# Minibinder design against a Prolixibacter stress responsive alpha/beta barrel protein

The target is a stress responsive alpha/beta barrel protein from Prolixibacter.

Target sequence: MINHTVLFKMKDFDSSSAKKEAIEKLTAALLNLKNEISELKHIEVNQHYTLDAPSFDICLVTHFENIDDLDVYRVHPEHLKVIDLVKELTTERAAVDFNF

Starting binder sequence: GKKIKKLYENRNYKVLKKLLKNINEYIKLLKKDKEKHPKTYKKLKKFAKKGSKILEKAEKGKFTPKIDKKLEKARKEMSKFFRKITGNQ

All structures and binding effects described here are model predictions, so experiments might show something different.

## The binder's C-terminal tail and helix 2

The first mutant carries Q89I at the tip of the binder's tail. Q89 lies against target I83 and R93 and makes backbone hydrogen bonds to target H4 and H79. The substitution is predicted to be advantageous, and this mutant becomes the best design so far. I89 loses the bond to target H4, keeps the other contacts and adds target F8, while binder N88 settles against target A95. A branched hydrocarbon probably suits the nonpolar side chains here better than a polar amide does.

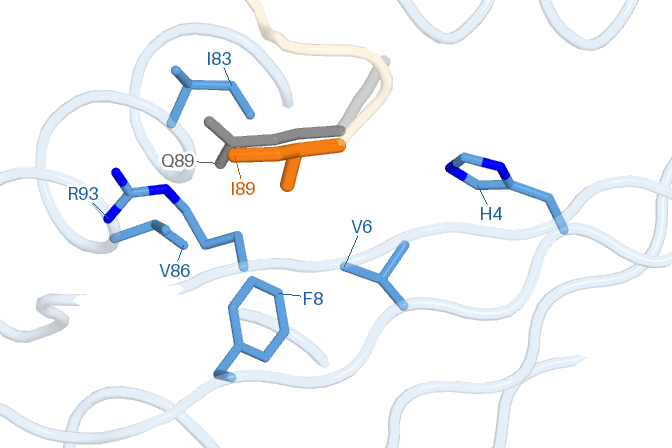
Q89I near target H4, V6, F8, I83, V86 and R93, with the old side chain gray, the new one orange and target residues blue. Each close-up shows one of several predicted models, with close polar atoms joined by dashes; only those that persist from model to model count as bonds in the text.

V15F enlarges a binder helix 2 residue that rests on target D68. The mutant ranks lower than the best design so far, so V15 stays. The ring reaches target D68, D71 and V72, but binder L19 loses target V72 and binder S79 no longer rests on target D71. The extra bulk may gain its contacts at its neighbors' expense.

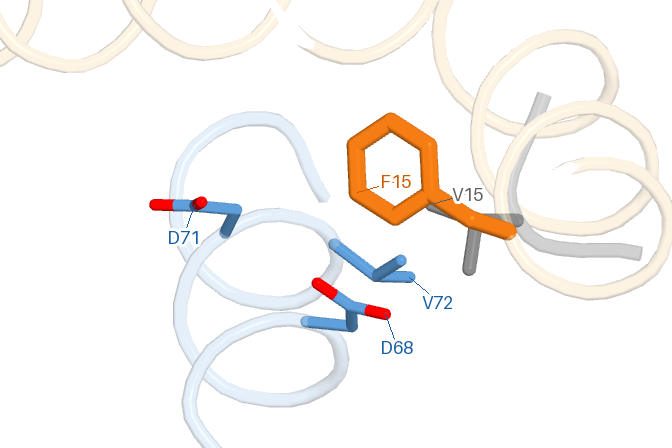
V15F beside target D68, D71 and V72.

## The face formed by binder helices 2 and 4 and the tail

The next mutant combines R11F, N22V, R83L and N88Q. Binder R11 and R83 form salt bridges with target D68 and D71, respectively. Binder N22 hydrogen bonds to the backbone of target V72, and binder N88 to target R74 and D97. The combination is predicted to be severely damaging and is dropped. No reliable bound arrangement emerges. Removing several polar anchors is a plausible cause, though no single substitution can be blamed.

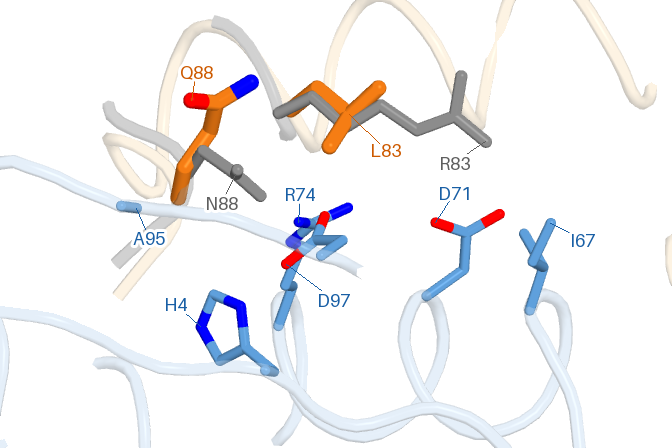
N88Q and R83L with target H4, I67, D71, R74, A95 and D97.

N22M, Y26V, R75N and F82Y are tried together. In helix 2, N22 bonds to the target V72 backbone and Y26 covers target P77 and L80. In helix 4, R75 pairs with target D68 and F82 meets target V75 and L80. By the score, this mutant is far inferior, and it is set aside. Its placement on the target is too uncertain to read contacts from, perhaps because polar bonds and nonpolar fit are disturbed at once.

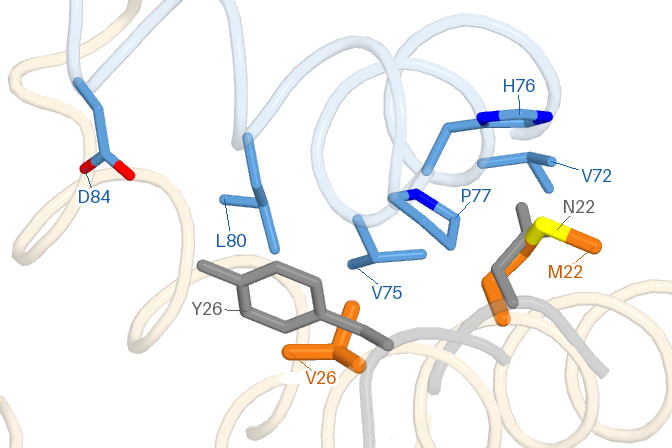
N22M and Y26V with target V72, V75, H76, P77, L80 and D84.

Another mutant brings together R11H, N22M, S79T and T86Y. Beforehand, binder R11 pairs with target D68, N22 bonds to the target V72 backbone, S79 bonds to target D71, and T86 touches target R74 and I83. It ranks far lower, and none of the substitutions is kept. H11 offers target D68 a hydrogen bond in place of the salt bridge. M22 and T79 still touch the target but lose their hydrogen bonds, and Y86 retains only target I83. The weakened polar network may account for the drop, although the separate effects are unknown.

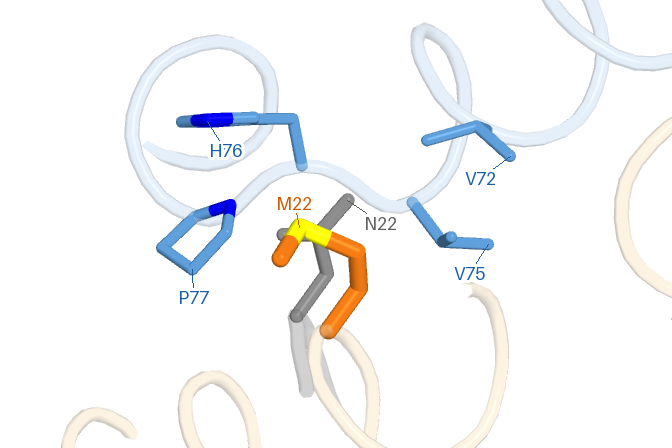
N22M beside target V72, V75, H76 and P77.

I89K places a charge at the binder's tip, where isoleucine contacts target F8, I83 and R93 and makes a backbone bond to target H79. The change is predicted to be highly damaging, so I89 remains. K89 finds no stable contact, and binder Y26 and F82 lose their hold on target P77 and L80, respectively. Lysine is probably ill suited to a partly nonpolar site bordered by the positive target R93.

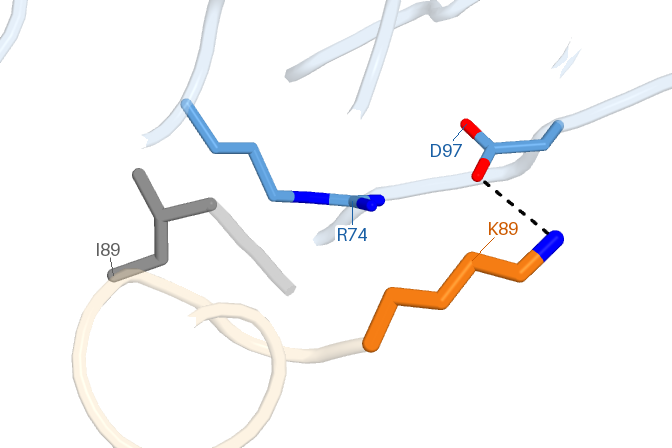
I89K with target R74 and D97, the old binder overlaid on the new pose.

## Along the target surface from D68 to L80

Y26I removes the helix 2 aromatic ring that lies over target P77 and L80. This mutant is inferior by the score and is not retained. I26 keeps both partners and adds target V75, but binder F82 loses target L80 and binder T86 loses target R74. The differently shaped side chain may alter how helix 4 sits on the target.

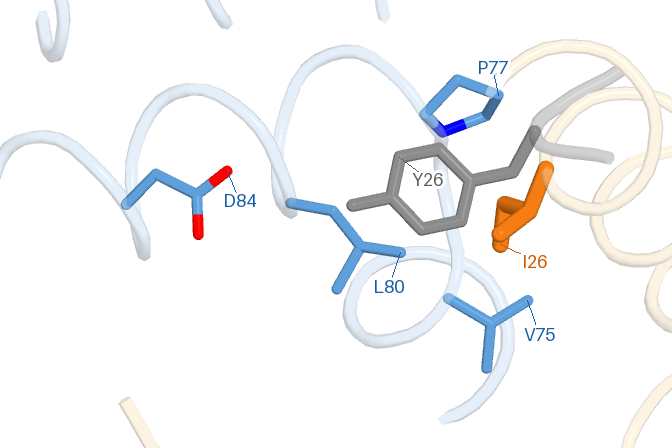
Y26I with target V75, P77, L80 and D84.

R83Q neutralizes a binder helix 4 arginine that forms a salt bridge with target D71 while lying against the like-charged target R74. The mutant ranks far below the best design so far, which keeps R83. Q83 still touches target R74, but the salt bridge disappears, as does the bond from binder N88 to target D97. The attraction to the aspartate appears to outweigh any repulsion between the arginines.

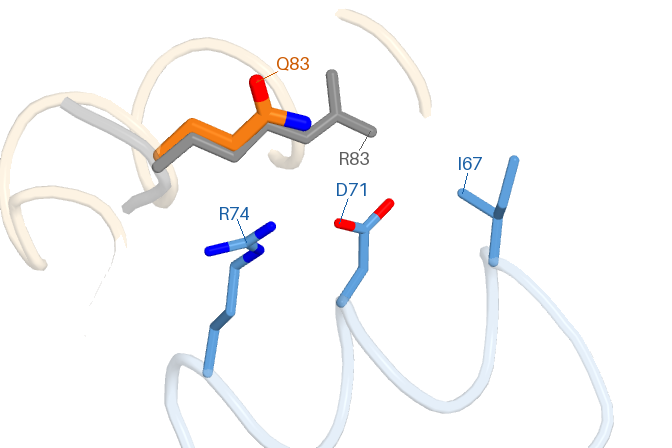
R83Q near target I67, D71 and R74.

L19V shortens a helix 2 side chain that contacts target V72 and V75. It is predicted to be strongly damaging, and leucine stays. V19 reaches only target V72, and binder Y26 loses target P77. New polar contacts, from binder R11 to target N66 and binder K18 to target E39, do not compensate. Leucine's length seems necessary to span the two target valines.

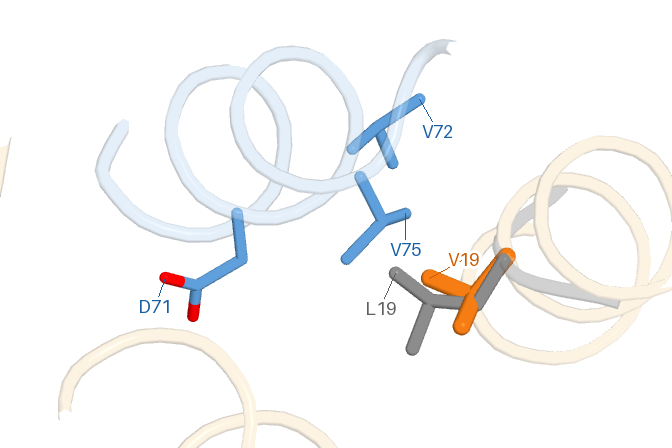
L19V facing target D71, V72 and V75.

Y26W puts a larger ring where the binder's tyrosine meets target P77 and L80. The mutant ranks lower, leaving Y26 in place. W26 contacts target V75 and L80, while binder E25 takes over target P77. As with isoleucine at this position, binder F82 loses target L80, which suggests that tyrosine is better shaped to share this patch with helix 4.

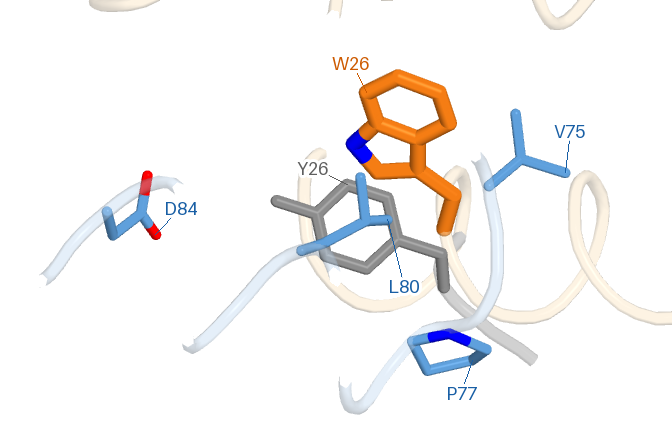
Y26W with target V75, P77, L80 and D84.

V15H, E25R, R75Y and R83W make up the next mutant. Binder V15 rests on target D68, E25 only grazes target P77, and R75 and R83 pair with target D68 and D71, respectively. The result is far inferior by the score and is discarded. The prediction settles on no dependable complex. Losing both helix 4 salt bridges could explain this, but the helix 2 substitutions may contribute too.

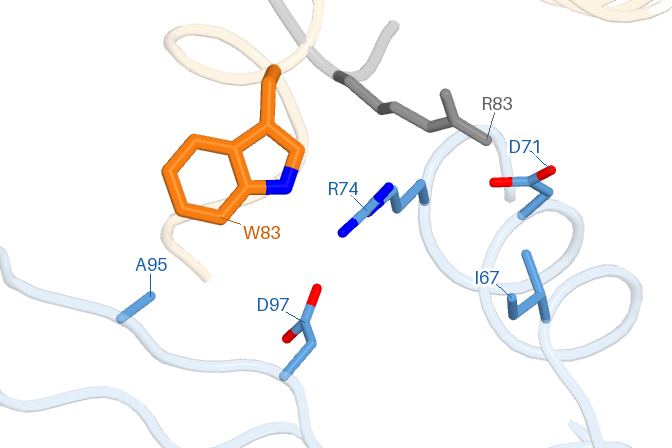
R83W with target I67, D71, R74, A95 and D97.

R83E reverses the charge of the binder residue that pairs with target D71 and leans on target R74. The reversal is predicted to be very damaging and is not carried forward. E83 touches target R74 without forming a salt bridge to it, and the pairing with target D71 is gone. Together with R83Q, this suggests that the site favors a positive partner for the aspartate despite the neighboring target arginine.

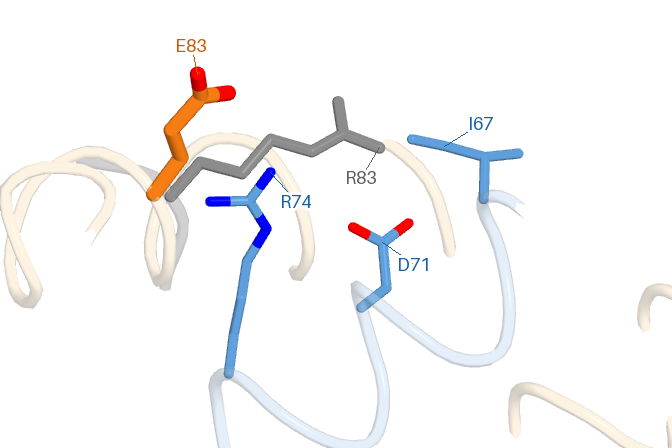
R83E near target I67, D71 and R74.

## The tail, helix 4 and the interface rim

N88G removes a binder tail side chain that hydrogen bonds to target R74 and D97 and touches target A95. The mutant is superior by the score and becomes the best design so far, carrying Q89I and N88G. G88 itself only skims target H4, R74 and A95, and binder S79 loses its hydrogen bond to target D71. However, binder I89 gains contact with target V6 and a backbone bond to target R74, and binder K36 forms a salt bridge with target D84. Glycine's backbone freedom may let the terminal isoleucine seat more favorably, outweighing the lost bonds.

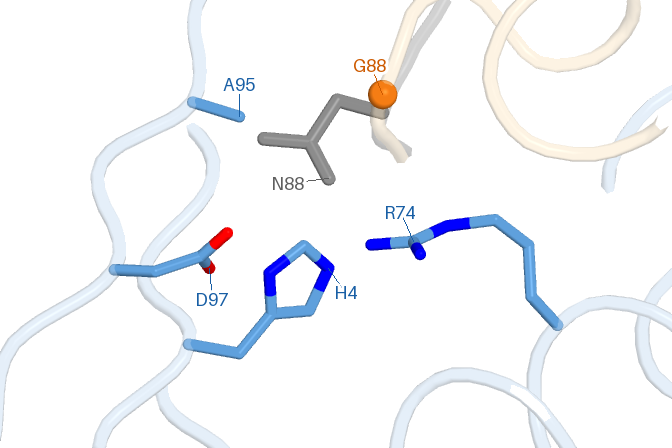
N88G with target H4, R74, A95 and D97.

S79A takes the hydroxyl off a helix 4 residue that sits against target D71. The substitution is predicted to be tolerated, with about the same rank, and the best design so far keeps serine. A79 holds the same contact, and binder I23 gains one with target V75. The hydroxyl had already lost its hydrogen bond, which probably explains why its removal matters little.

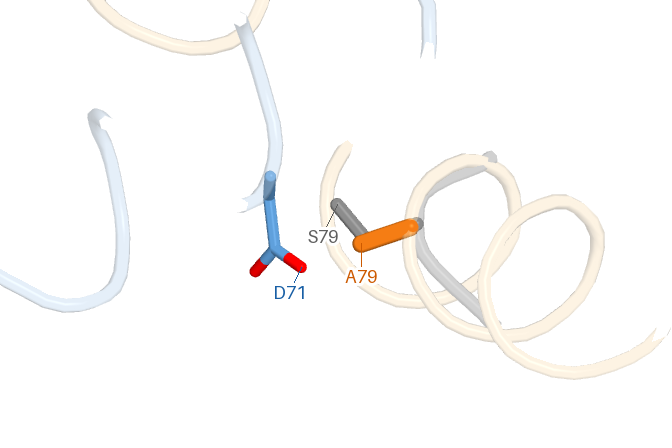
S79A beside target D71.

I85L changes the branching of a helix 4 residue that makes a backbone hydrogen bond to target K87. This mutant ranks about level with the best design so far and is not adopted. L85 only brushes target K87, while target V75 gains binder I23 and loses binder L19. The exact side chain shape seems unimportant here, at least between these two isomers.

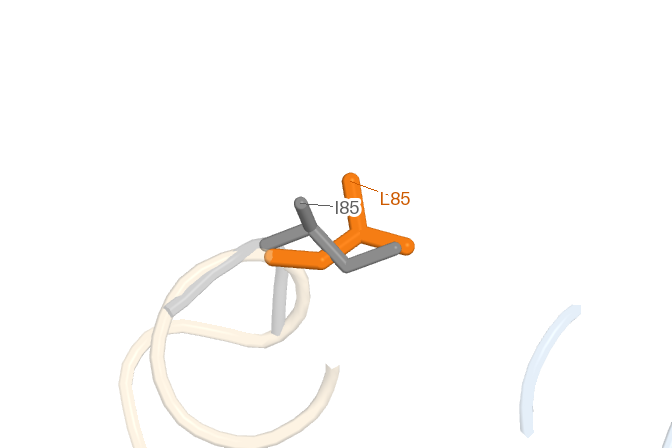
I85L, with no target residue near enough to be drawn.

G1S, K2S, L29V and M78I are introduced together. Binder G1, K2 and M78 have no lasting contact with the target, and L29, in helix 2, is just within reach of target P77 and K81. The mutant ranks higher, so all four substitutions join the best design so far. V29 now rests against target K81, I78 lightly touches target V75, and S1 and S2 still make no stable contact. A better fit at the rim or within the binder is possible, but these small contact changes do not reveal which substitution helps.

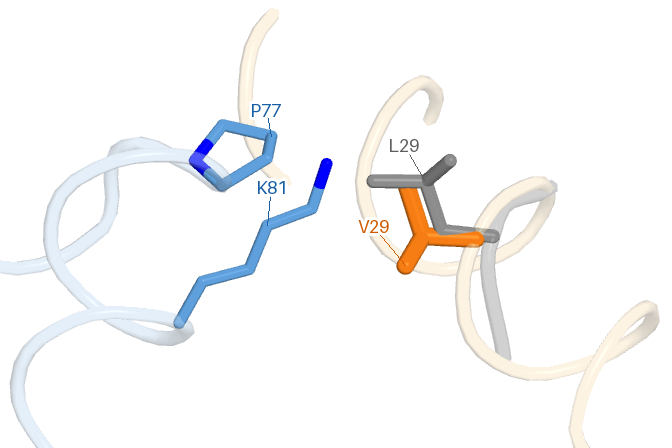
L29V near target P77 and K81.

## Nonpolar patches and acidic sites on the target

The next mutant combines L19F, F82L, G88N and I89A. Binder L19 spans target V72 and V75, and F82 spans target V75 and L80. In the tail, G88 has only glancing contacts, while I89 nestles against target V6, I83 and R93. The set is predicted to be severely damaging and is rejected. F19 shifts to target D71 and V72, L82 loses target L80, and A89 loses target V6 and I83, although N88 regains a bond to target R74. Reduced nonpolar coverage is a likely cause, and undoing N88G may add to it.

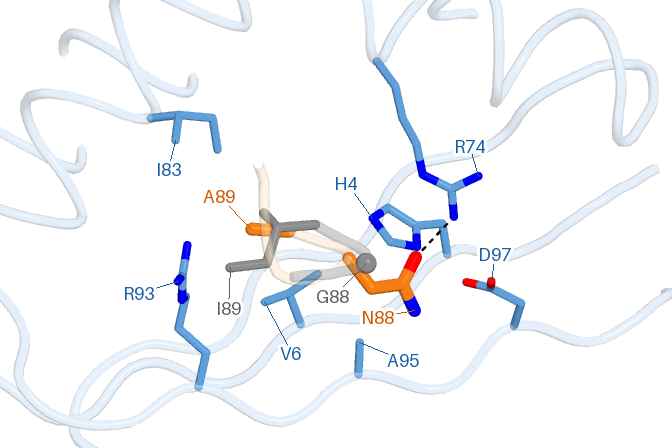
I89A and G88N with target H4, V6, R74, I83, R93, A95 and D97.

I23T, K36D, S79Q and R83H are tested as a group. Binder I23 grazes target V75, S79 touches target D71, and K36 and R83 form salt bridges with target D84 and D71, respectively. The mutant is inferior by the score, and the best design so far stands. Q79 adds a hydrogen bond to target D71, but both salt bridges vanish, along with the one from binder R75 to target D68. Poorer pairing with the target's acidic residues is the probable reason, though no substitution is isolated.

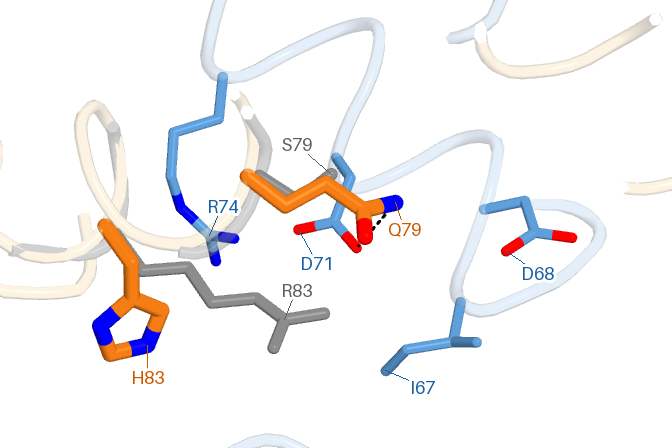
R83H and S79Q with target I67, D68, D71 and R74.

## The whole interface

The best design overall carries G1S, K2S, L29V, M78I, N88G and Q89I. It ranks far higher than the starting binder, and its interface is predicted with confidence.

Final binder sequence: SSKIKKLYENRNYKVLKKLLKNINEYIKVLKKDKEKHPKTYKKLKKFAKKGSKILEKAEKGKFTPKIDKKLEKARKEISKFFRKITGGI

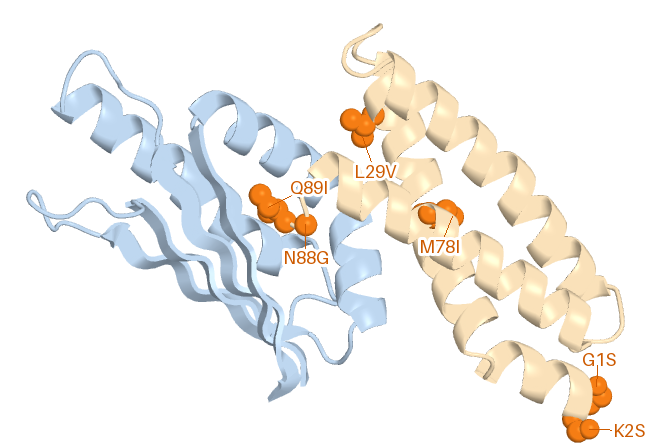
The final complex, with the target pale blue, the binder pale orange and side chains that differ from the start as orange spheres.

The predictions favor a binder tail that ends in a sizable nonpolar residue preceded by a flexible one. I89 contacts target V6, I83 and R93 and outranks both glutamine and lysine, while glycine outranks asparagine at binder position 88.

Over target V72, V75, P77 and L80, they favor closely matched shapes: leucine at binder position 19, tyrosine at 26 and probably phenylalanine at 82, with a compact valine at 15 beside target D68. Binder N22 adds a hydrogen bond to the target backbone, though it and F82 are changed only alongside other residues.

The target's acidic residues are predicted to prefer positive partners. The clearest case is binder R83 with target D71. The modelled complex also pairs binder R11 and R75 with target D68, binder K18 with target D69, and binder K36 with target D84. Binder positions 79 and 85 tolerate the conservative substitutions tried singly.

The changes to avoid, according to the predictions, are neutralizing or reversing binder R83, placing lysine at the tip, shortening L19, putting a bulky ring at position 15, replacing Y26 with isoleucine or tryptophan, and removing several polar anchors at once.